# Designing a minibinder for the helix and strand of BOLA2

How do you grip a protein surface where greasy side chains are mixed in with charges and backbone groups? The binder has to cover the hydrocarbon while finding partners for the polar atoms it takes away from water. That is our problem with BOLA2 from flowering plants (Mesangiospermae), at a site built from helices, a loop and a strand.

Here is the target: MGVTKEQVESSLTSKLKPSHLEVTDTSGGCGASFVVEIVSEQFEGKRLLERHRLVNAALEEEMKEIHALSIKKAITPEQWKQQQESVEPKSEA

And here is our helical starting design, 88 residues long: GMREFLRFLKNLLYIFNKYGISYSFAIREGEKEKEKVKAMPGDTSEAVDIIDFFLKLLRMYKKYGKSASSLKALIEYMIQLVEQNLAQ

Co-folded model of the target and the binder:
Amino acid sequence: MGVTKEQVESSLTSKLKPSHLEVTDTSGGCGASFVVEIVSEQFEGKRLLERHRLVNAALEEEMKEIHALSIKKAITPEQWKQQQESVEPKSEA
Amino acid sequence: GMREFLRFLKNLLYIFNKYGISYSFAIREGEKEKEKVKAMPGDTSEAVDIIDFFLKLLRMYKKYGKSASSLKALIEYMIQLVEQNLAQ
């Protein structure tokens, strides 16, 4: 009996109200292991560590059951917008 | 500070892979590392905060009876967090 990807998504959505959320199941069927990329206005003005604390707190119940959690990205919508613009410049000159 | 903690985490992972470790061992070594980093010159407050986060997660994982493989995954997560912090 393991925590599903959908349960993780639901908890993160309800508590952190992300504008973008990607949850990847990395367990290969052995226990629930997830990698999270999350964009939320609630991260505004917070240091990276504080953002990780918020994500871990939002998943407090799931943490009782999951095997592993890691957070690949925890950024604001403004940071997300800047990363989108930096990664691939527009073809317009 | 942060680079010292990164070295510590990588060494802890190495020891885990060679010998296995308990949560109690990881907690005691993390507490020692916290004191070592606090005594280093410069502003070490951010590194100390991240070590405290590691200790909190270790204690929580121990409380929930999580496996040795979960401990390994937690150490790997912490390495990732510290590396992300250094890249900023």
């Amino acid at each position: 009996m393991g925590v599903t990807k959908e349960q993780v998504e639901s908890s993160l959505t309800s508590k952190l109200k992300p504008s973008h959320l990607e949850v990847t199941d990395t367990s290969g069927g052995c226990g629930a292991s997830f990698v999270v990329e999350i964009v939320s206005e609630q991260f505004e003005g917070k240091r990276l560590l504080e953002r990780h604390r918020l994500v871990n707190a939002a998943l407090e119940e799931e943490m009782k059951e999951i095997h592993a959690l890691s957070i690949k990205k925890a950024i604001t919508p403004e940071q997300w917008k800047q990363q989108q613009e930096s990664v691939e410049p527009k073809s317009e000159a | 500070g942060m680079r010292e903690f990164l070295r510590f985490l990588k060494n802890l992972l190495y020891i885990f892979n060679k010998y296995g470790i308990s949560y109690s061992f990881a907690i005691r070594e993390g507490e020692k590392e916290k004191e070592k980093v606090k005594a280093m010159p410069g502003d070490t407050s951010e590194a100390v905060d991240i070590i405290d986060f590691f200790l909190k997660l270790l204690r929580m994982y121990k409380k929930y009876g999580k496996s040795a493989s979960s401990l390994k995954a937690l150490i790997e997560y912490m390495i990732q967090l510290v590396e992300q912090n250094l890249a900023q």

Every structure and binding outcome you will meet comes from a predictive model, not from measurement. Each mutant is built on, and compared with, the best design so far, which we call the template. Replacements are always in the binder.

## Ile50→Phe/Val82→Thr

Our first mutant, Ile50→Phe/Val82→Thr, ranks higher and becomes the template. In helix 3, Phe50 rests against target Leu49 as isoleucine did, perhaps covering it better with its broad ring. Position 82 has no steady target contact either way, but we cannot separate the two effects.

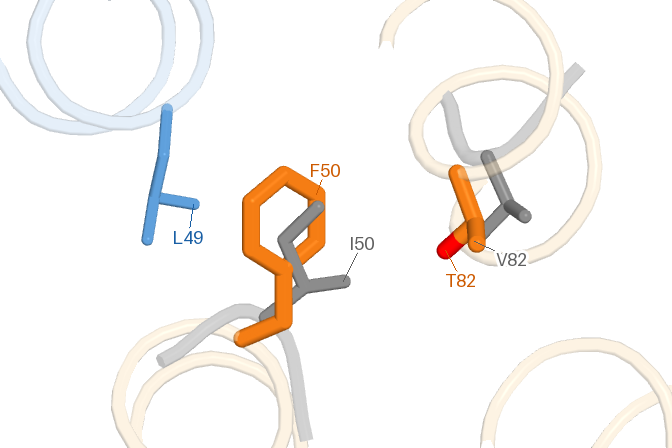
Ile50→Phe/Val82→Thr with target Leu49; old side chains are gray, new ones orange and target residues blue. These views use one predicted model apiece and draw its polar contacts as dashes; the text follows the consensus of the predictions, so the two can differ.

## Lys66→Ala

With Lys66→Ala, predicted binding is much weaker. This loop lysine hydrogen-bonds to the backbone of target Met63, Lys64 and Ile66, where a helix ends and carbonyls can welcome an ammonium group. Alanine offers no such bonds, which likely explains the drop. Binder Gln80 also loses its bond to the backbone of target Ile71.

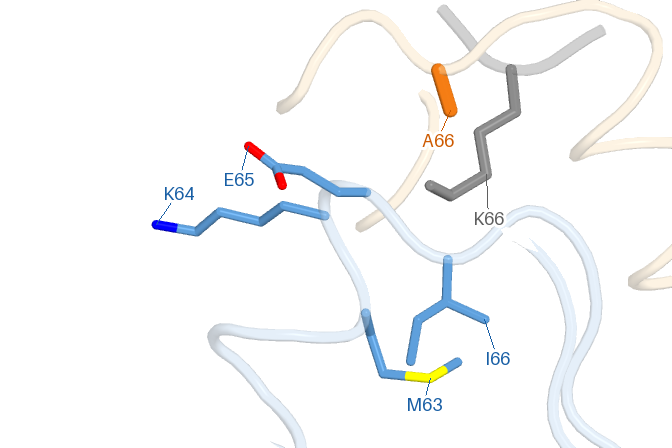
Lys66→Ala with target Met63, Lys64, Glu65 and Ile66.

## Glu46→Arg/Ser67→Gly

Glu46→Arg/Ser67→Gly ranks lower. A salt bridge to target Arg47 becomes a meeting of positive charges, a plausible penalty. But Gly67 also gives up a faint contact with target His67, and binder Tyr77 loses its bond to target Asn56.

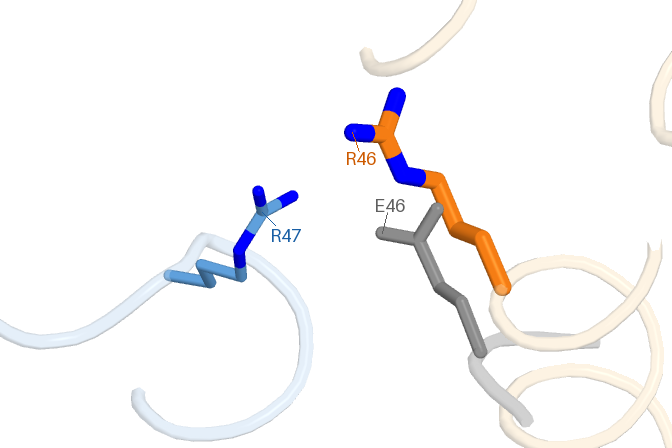
Glu46→Arg with target Arg47.

## Leu81→Lys

Leu81→Lys ranks far lower, and the model cannot place the binder confidently. In helix 4, the leucine nestles against target Leu48 and His52. Presumably a charge is costly to bury there.

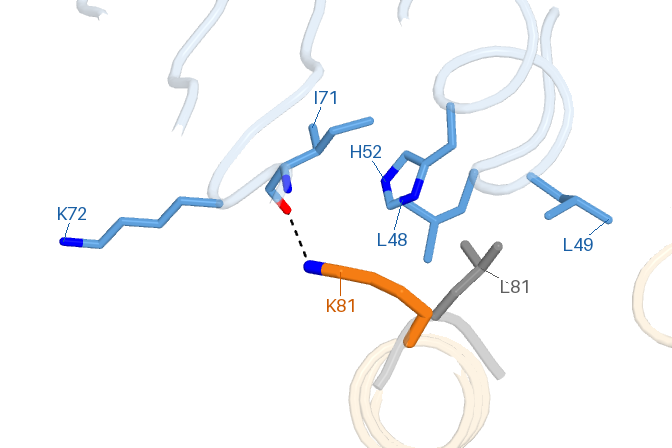
Leu81→Lys with target Leu48, Leu49, His52, Ile71 and Lys72.

## Phe50→Leu/Tyr77→His

Predicted binding is far weaker for Phe50→Leu/Tyr77→His. Leu50 still meets target Leu49. The shorter His77 keeps tyrosine's packing against target Ser70 and Ile71, but loses all contact with His52 and the hydrogen bond to Asn56. That lost reach is a likely cause, though Leu50 may contribute.

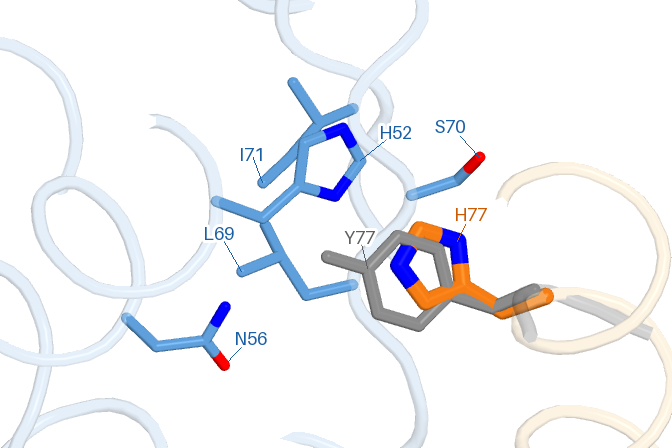
Tyr77→His with target His52, Asn56, Leu69, Ser70 and Ile71.

## Phe50→Trp/Ser70→Gly

Phe50→Trp/Ser70→Gly also ranks much lower. Tryptophan spreads over target Leu48 as well as Leu49, and binder Asp49 gains contact with Leu49 and a salt bridge to target Arg53. Glycine, however, drops serine's hydrogen bonds to the backbone and side chain of target His67, and may loosen helix 4. Extra contacts do not guarantee a better design.

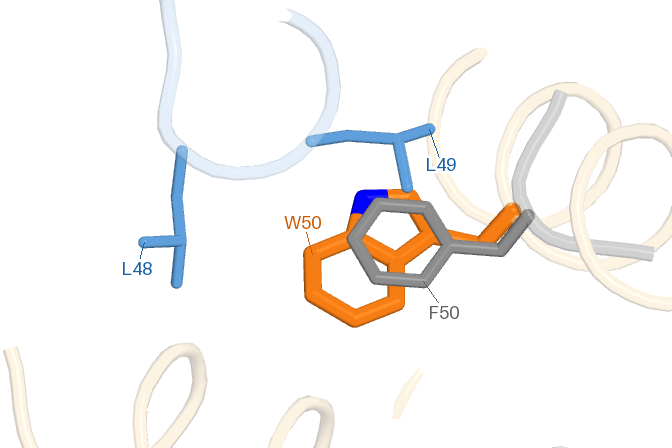
Phe50→Trp with target Leu48 and Leu49.

## Ser24→Asp/Tyr64→Gln/Gly65→Glu/Thr82→Val

For Ser24→Asp/Tyr64→Gln/Gly65→Glu/Thr82→Val, predicted binding is weaker. Gln64 lies against target Lys64 as tyrosine did, and the other positions have no steady target contact, so contacts do not explain this. Losing a flexible loop glycine might strain the binder.

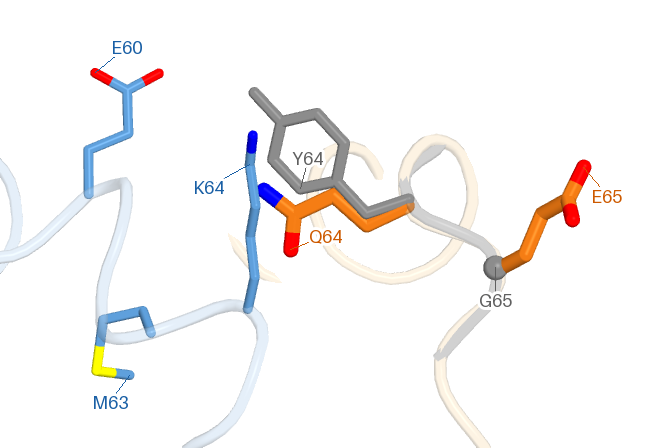
Tyr64→Gln/Gly65→Glu with target Glu60, Met63 and Lys64, the old binder overlaid on the new pose.

## Phe53→Met/Tyr64→Arg/Gln84→Val/Asn85→Arg

Phe53→Met/Tyr64→Arg/Gln84→Val/Asn85→Arg ranks well below the template. The phenylalanine ring spans target Leu49, His52, Arg53 and Asn56, whereas methionine keeps only Leu49. Arg64 stays against target Lys64, Val84 retains only a graze of Leu48, and Arg85 settles onto that leucine. The shrunken footprint at 53 is one suspect among several.

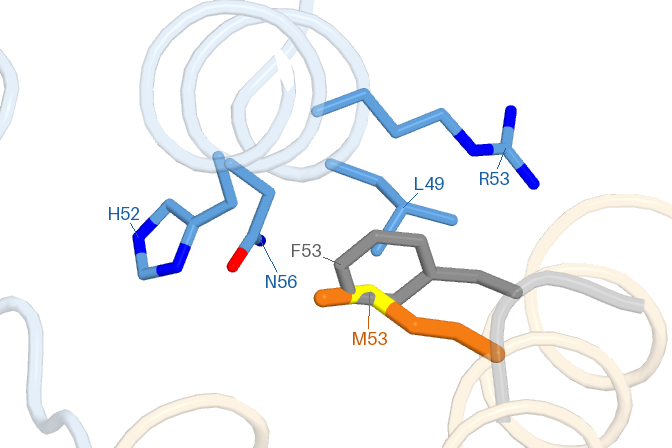
Phe53→Met with target Leu49, His52, Arg53 and Asn56.

## Tyr64→Leu/Ser70→Ala

Tyr64→Leu/Ser70→Ala gives weaker predicted binding. Leu64 preserves the contact with target Lys64, while Ala70, lacking a hydroxyl, only brushes target His67. Alanine suits helices, so this hints that serine's hydrogen bonds matter, although the replacement is not tested alone.

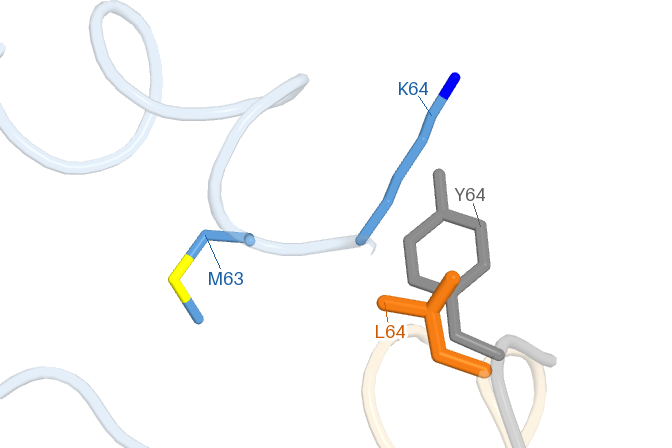
Tyr64→Leu with target Met63 and Lys64.

## Asn85→Val

Asn85→Val ranks far lower. Both side chains merely graze target Leu48, so the contacts offer no explanation. Valine's branched shape may sit poorly in this helix.

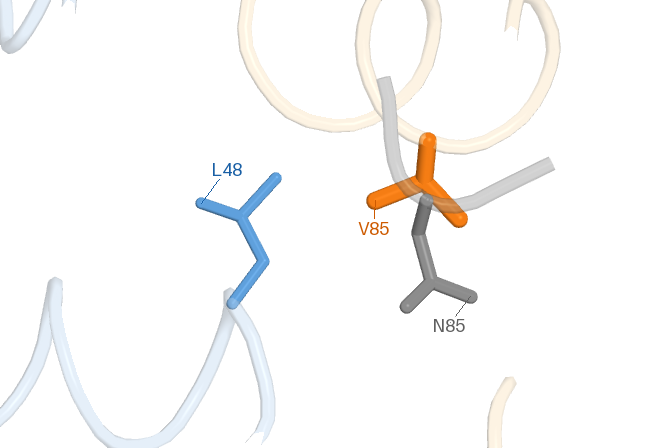
Asn85→Val with target Leu48.

## Phe53→Tyr

Phe53→Tyr makes predicted binding stronger, and we carry it forward. The ring still lies against target Leu49 and Arg53, though no longer His52, and now there is a hydrogen bond to Asn56. Binder Tyr77 gives up its own bond to Asn56, and Gln80 its bond to target Ser70. Even so, a ring with a polar tip seems to suit this mixed patch.

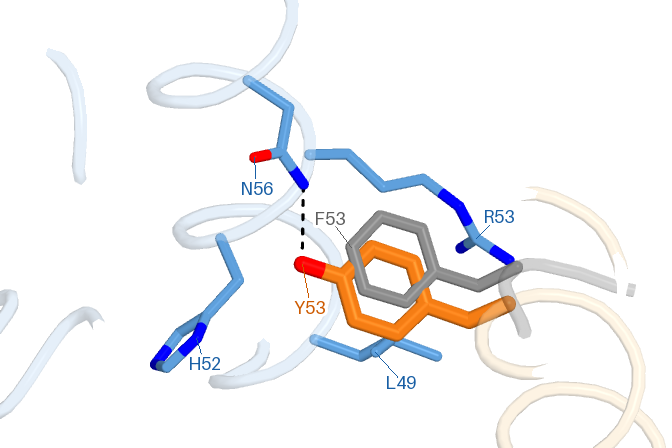
Phe53→Tyr with target Leu49, His52, Arg53 and Asn56.

## Phe50→Leu/Tyr61→Ile/Ser70→Gln/Asn85→Leu

Phe50→Leu/Tyr61→Ile/Ser70→Gln/Asn85→Leu ranks much lower. Ile61 loses tyrosine's hydrogen bond to the backbone of target Leu69, and Gln70 bonds to target His67 only through its backbone. Binder Lys66 loses its backbone bonds too, while Lys56 comes close to the like-charged target Arg53. Leu50 keeps target Leu49, binder Asp49 joins it, and Leu85 gains Leu48, but this packing apparently cannot offset the polar losses.

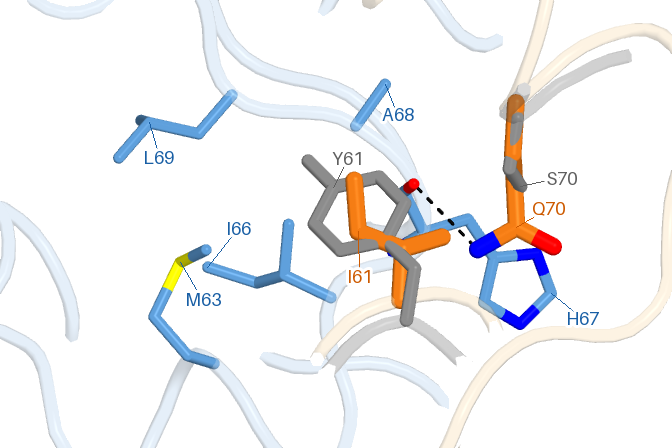
Ser70→Gln/Tyr61→Ile with target Met63, Ile66, His67, Ala68 and Leu69.

## Asp49→Ile/Leu57→Tyr/Tyr77→Val/Gln80→Glu

With Asp49→Ile/Leu57→Tyr/Tyr77→Val/Gln80→Glu, predicted binding is far weaker and the pose is uncertain. In the template, Asp49 pairs with target Arg47, Leu57 skims Asn56 and Met63, Tyr77 bridges His52 and the strand, and Gln80 bonds to the Ile71 backbone. Disturbing any of these could contribute.

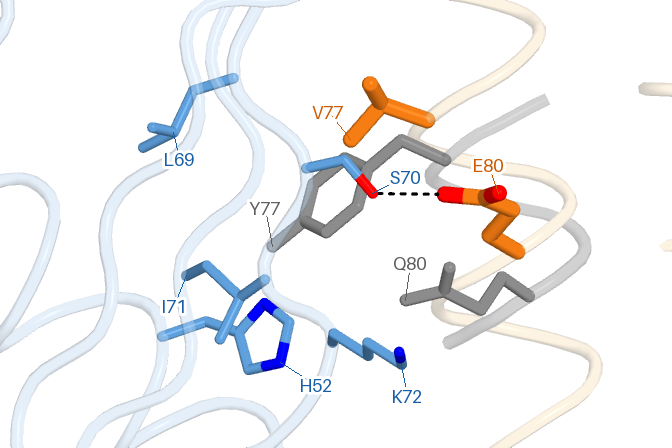
Tyr77→Val/Gln80→Glu with target His52, Leu69, Ser70, Ile71 and Lys72.

## Tyr64→Glu

Tyr64→Glu leaves predicted binding essentially unchanged, and the template keeps tyrosine. Glutamate lies against target Lys64, like every residue tried here, so this contact seems not to need a ring.

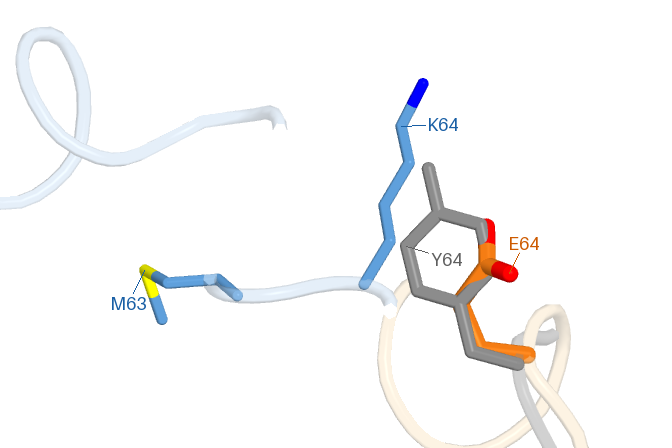
Tyr64→Glu with target Met63 and Lys64.

## Leu81→Glu

Leu81→Glu ranks far lower, with no reliable docking position. Both charges have now fared badly here, suggesting that the patch at target Leu48 and His52 prefers a nonpolar partner.

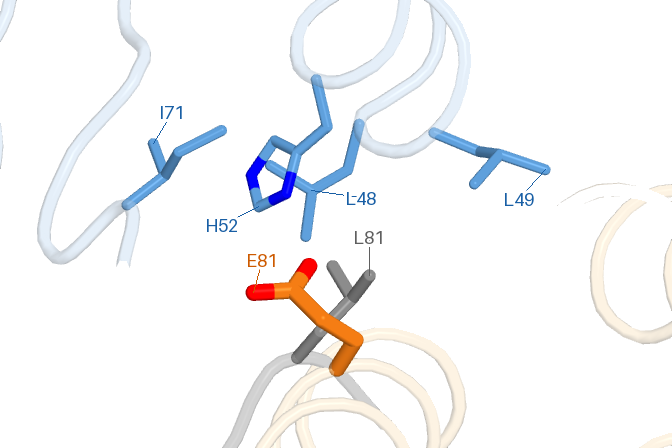
Leu81→Glu with target Leu48, Leu49, His52 and Ile71.

## Leu81→Tyr

Predicted binding is much weaker with Leu81→Tyr, and again the pose is uncertain. Tyrosine is uncharged, so its bulk or its hydroxyl may be the obstacle beside target Leu48 and His52.

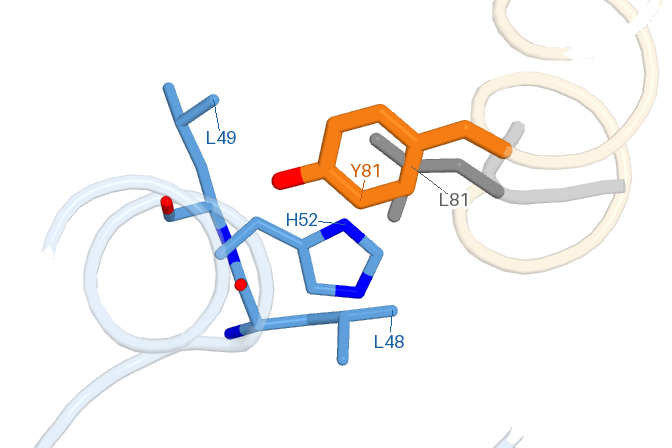
Leu81→Tyr with target Leu48, Leu49 and His52.

## Lys66→Glu/Ser70→Asn

Lys66→Glu/Ser70→Asn ranks lower. Glutamate cannot donate lysine's hydrogen bonds to the target backbone. Asn70 touches target His67 without bonding to it, and binder Ser69 loses its bond there as well. Binder Tyr61 gains packing against target His67 and Ala68, which may be why the drop is milder than with Lys66→Ala.

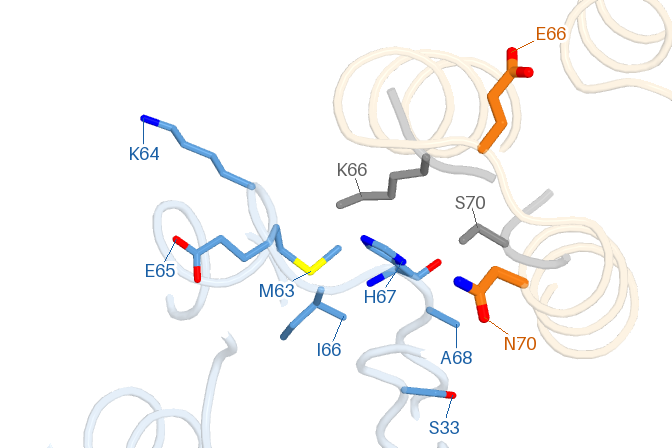
Ser70→Asn/Lys66→Glu with target Ser33, Met63, Lys64, Glu65, Ile66, His67 and Ala68.

## Glu33→Leu/Met60→Phe/Gln80→Met/Asn85→Glu

Glu33→Leu/Met60→Phe/Gln80→Met/Asn85→Glu has stronger predicted binding and becomes the template. Phe60 extends methionine's contact with target Met63 to Lys64. Met80 trades the bond to the target Ile71 backbone for packing against Lys72, and binder Tyr61 picks up target Ala68. Position 33 remains without steady contact, and 85 still just grazes target Leu48. Covering the hydrocarbon stems of those lysines may help, but no single replacement can claim the gain.

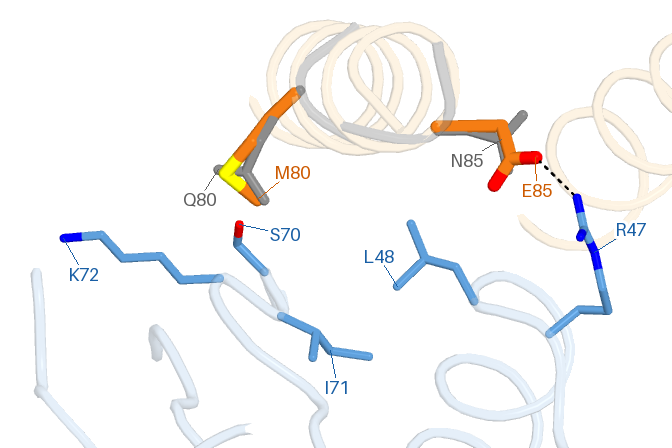
Gln80→Met/Asn85→Glu with target Arg47, Leu48, Ser70, Ile71 and Lys72.

## Leu81→Phe

Leu81→Phe ranks about level with the template, so leucine stays. The ring keeps target Leu48 and His52 and adds Leu49. There is evidently room for a ring, which points to the hydroxyl as tyrosine's problem, although the template has changed since that mutant.

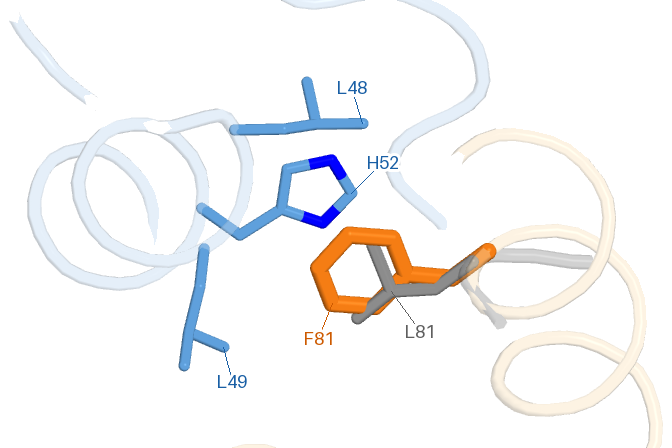
Leu81→Phe with target Leu48, Leu49 and His52.

## What BOLA2 asks of a binder

Our best design carries Glu33→Leu/Ile50→Phe/Phe53→Tyr/Met60→Phe/Gln80→Met/Val82→Thr/Asn85→Glu. It ranks far above the start, with a confidently predicted interface.

Its sequence is: GMREFLRFLKNLLYIFNKYGISYSFAIREGEKLKEKVKAMPGDTSEAVDFIDYFLKLLRFYKKYGKSASSLKALIEYMIMLTEQELAQ

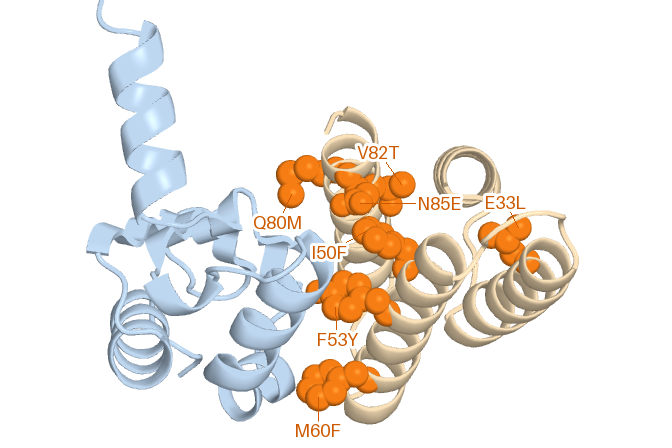
The final complex, target pale blue and binder pale orange, with side chains that differ from the start as orange spheres.

The predictions favor nonpolar cover for the target's leucines: leucine or phenylalanine at binder position 81, against Leu48 and His52, and probably phenylalanine at 50, against Leu49. Where the surface turns polar, they favor tyrosines, with 53 bonding to target Asn56, 77 spanning His52 and the strand, and 61 reaching the Leu69 backbone.

Along the target's loop, they favor lysine at 66 for the backbone carbonyls and serine at 70 for His67. Phe60 and Met80 pack against target Lys64 and Lys72, though the evidence for them, as for positions 50, 61, 70 and 77, comes from combined replacements. Position 64 appears tolerant.

The predictions argue against a charge or a tyrosine at 81, alanine at 66 and valine at 85, and more tentatively against shrinking the rings at 53 and 77 or placing a positive charge beside target Arg47.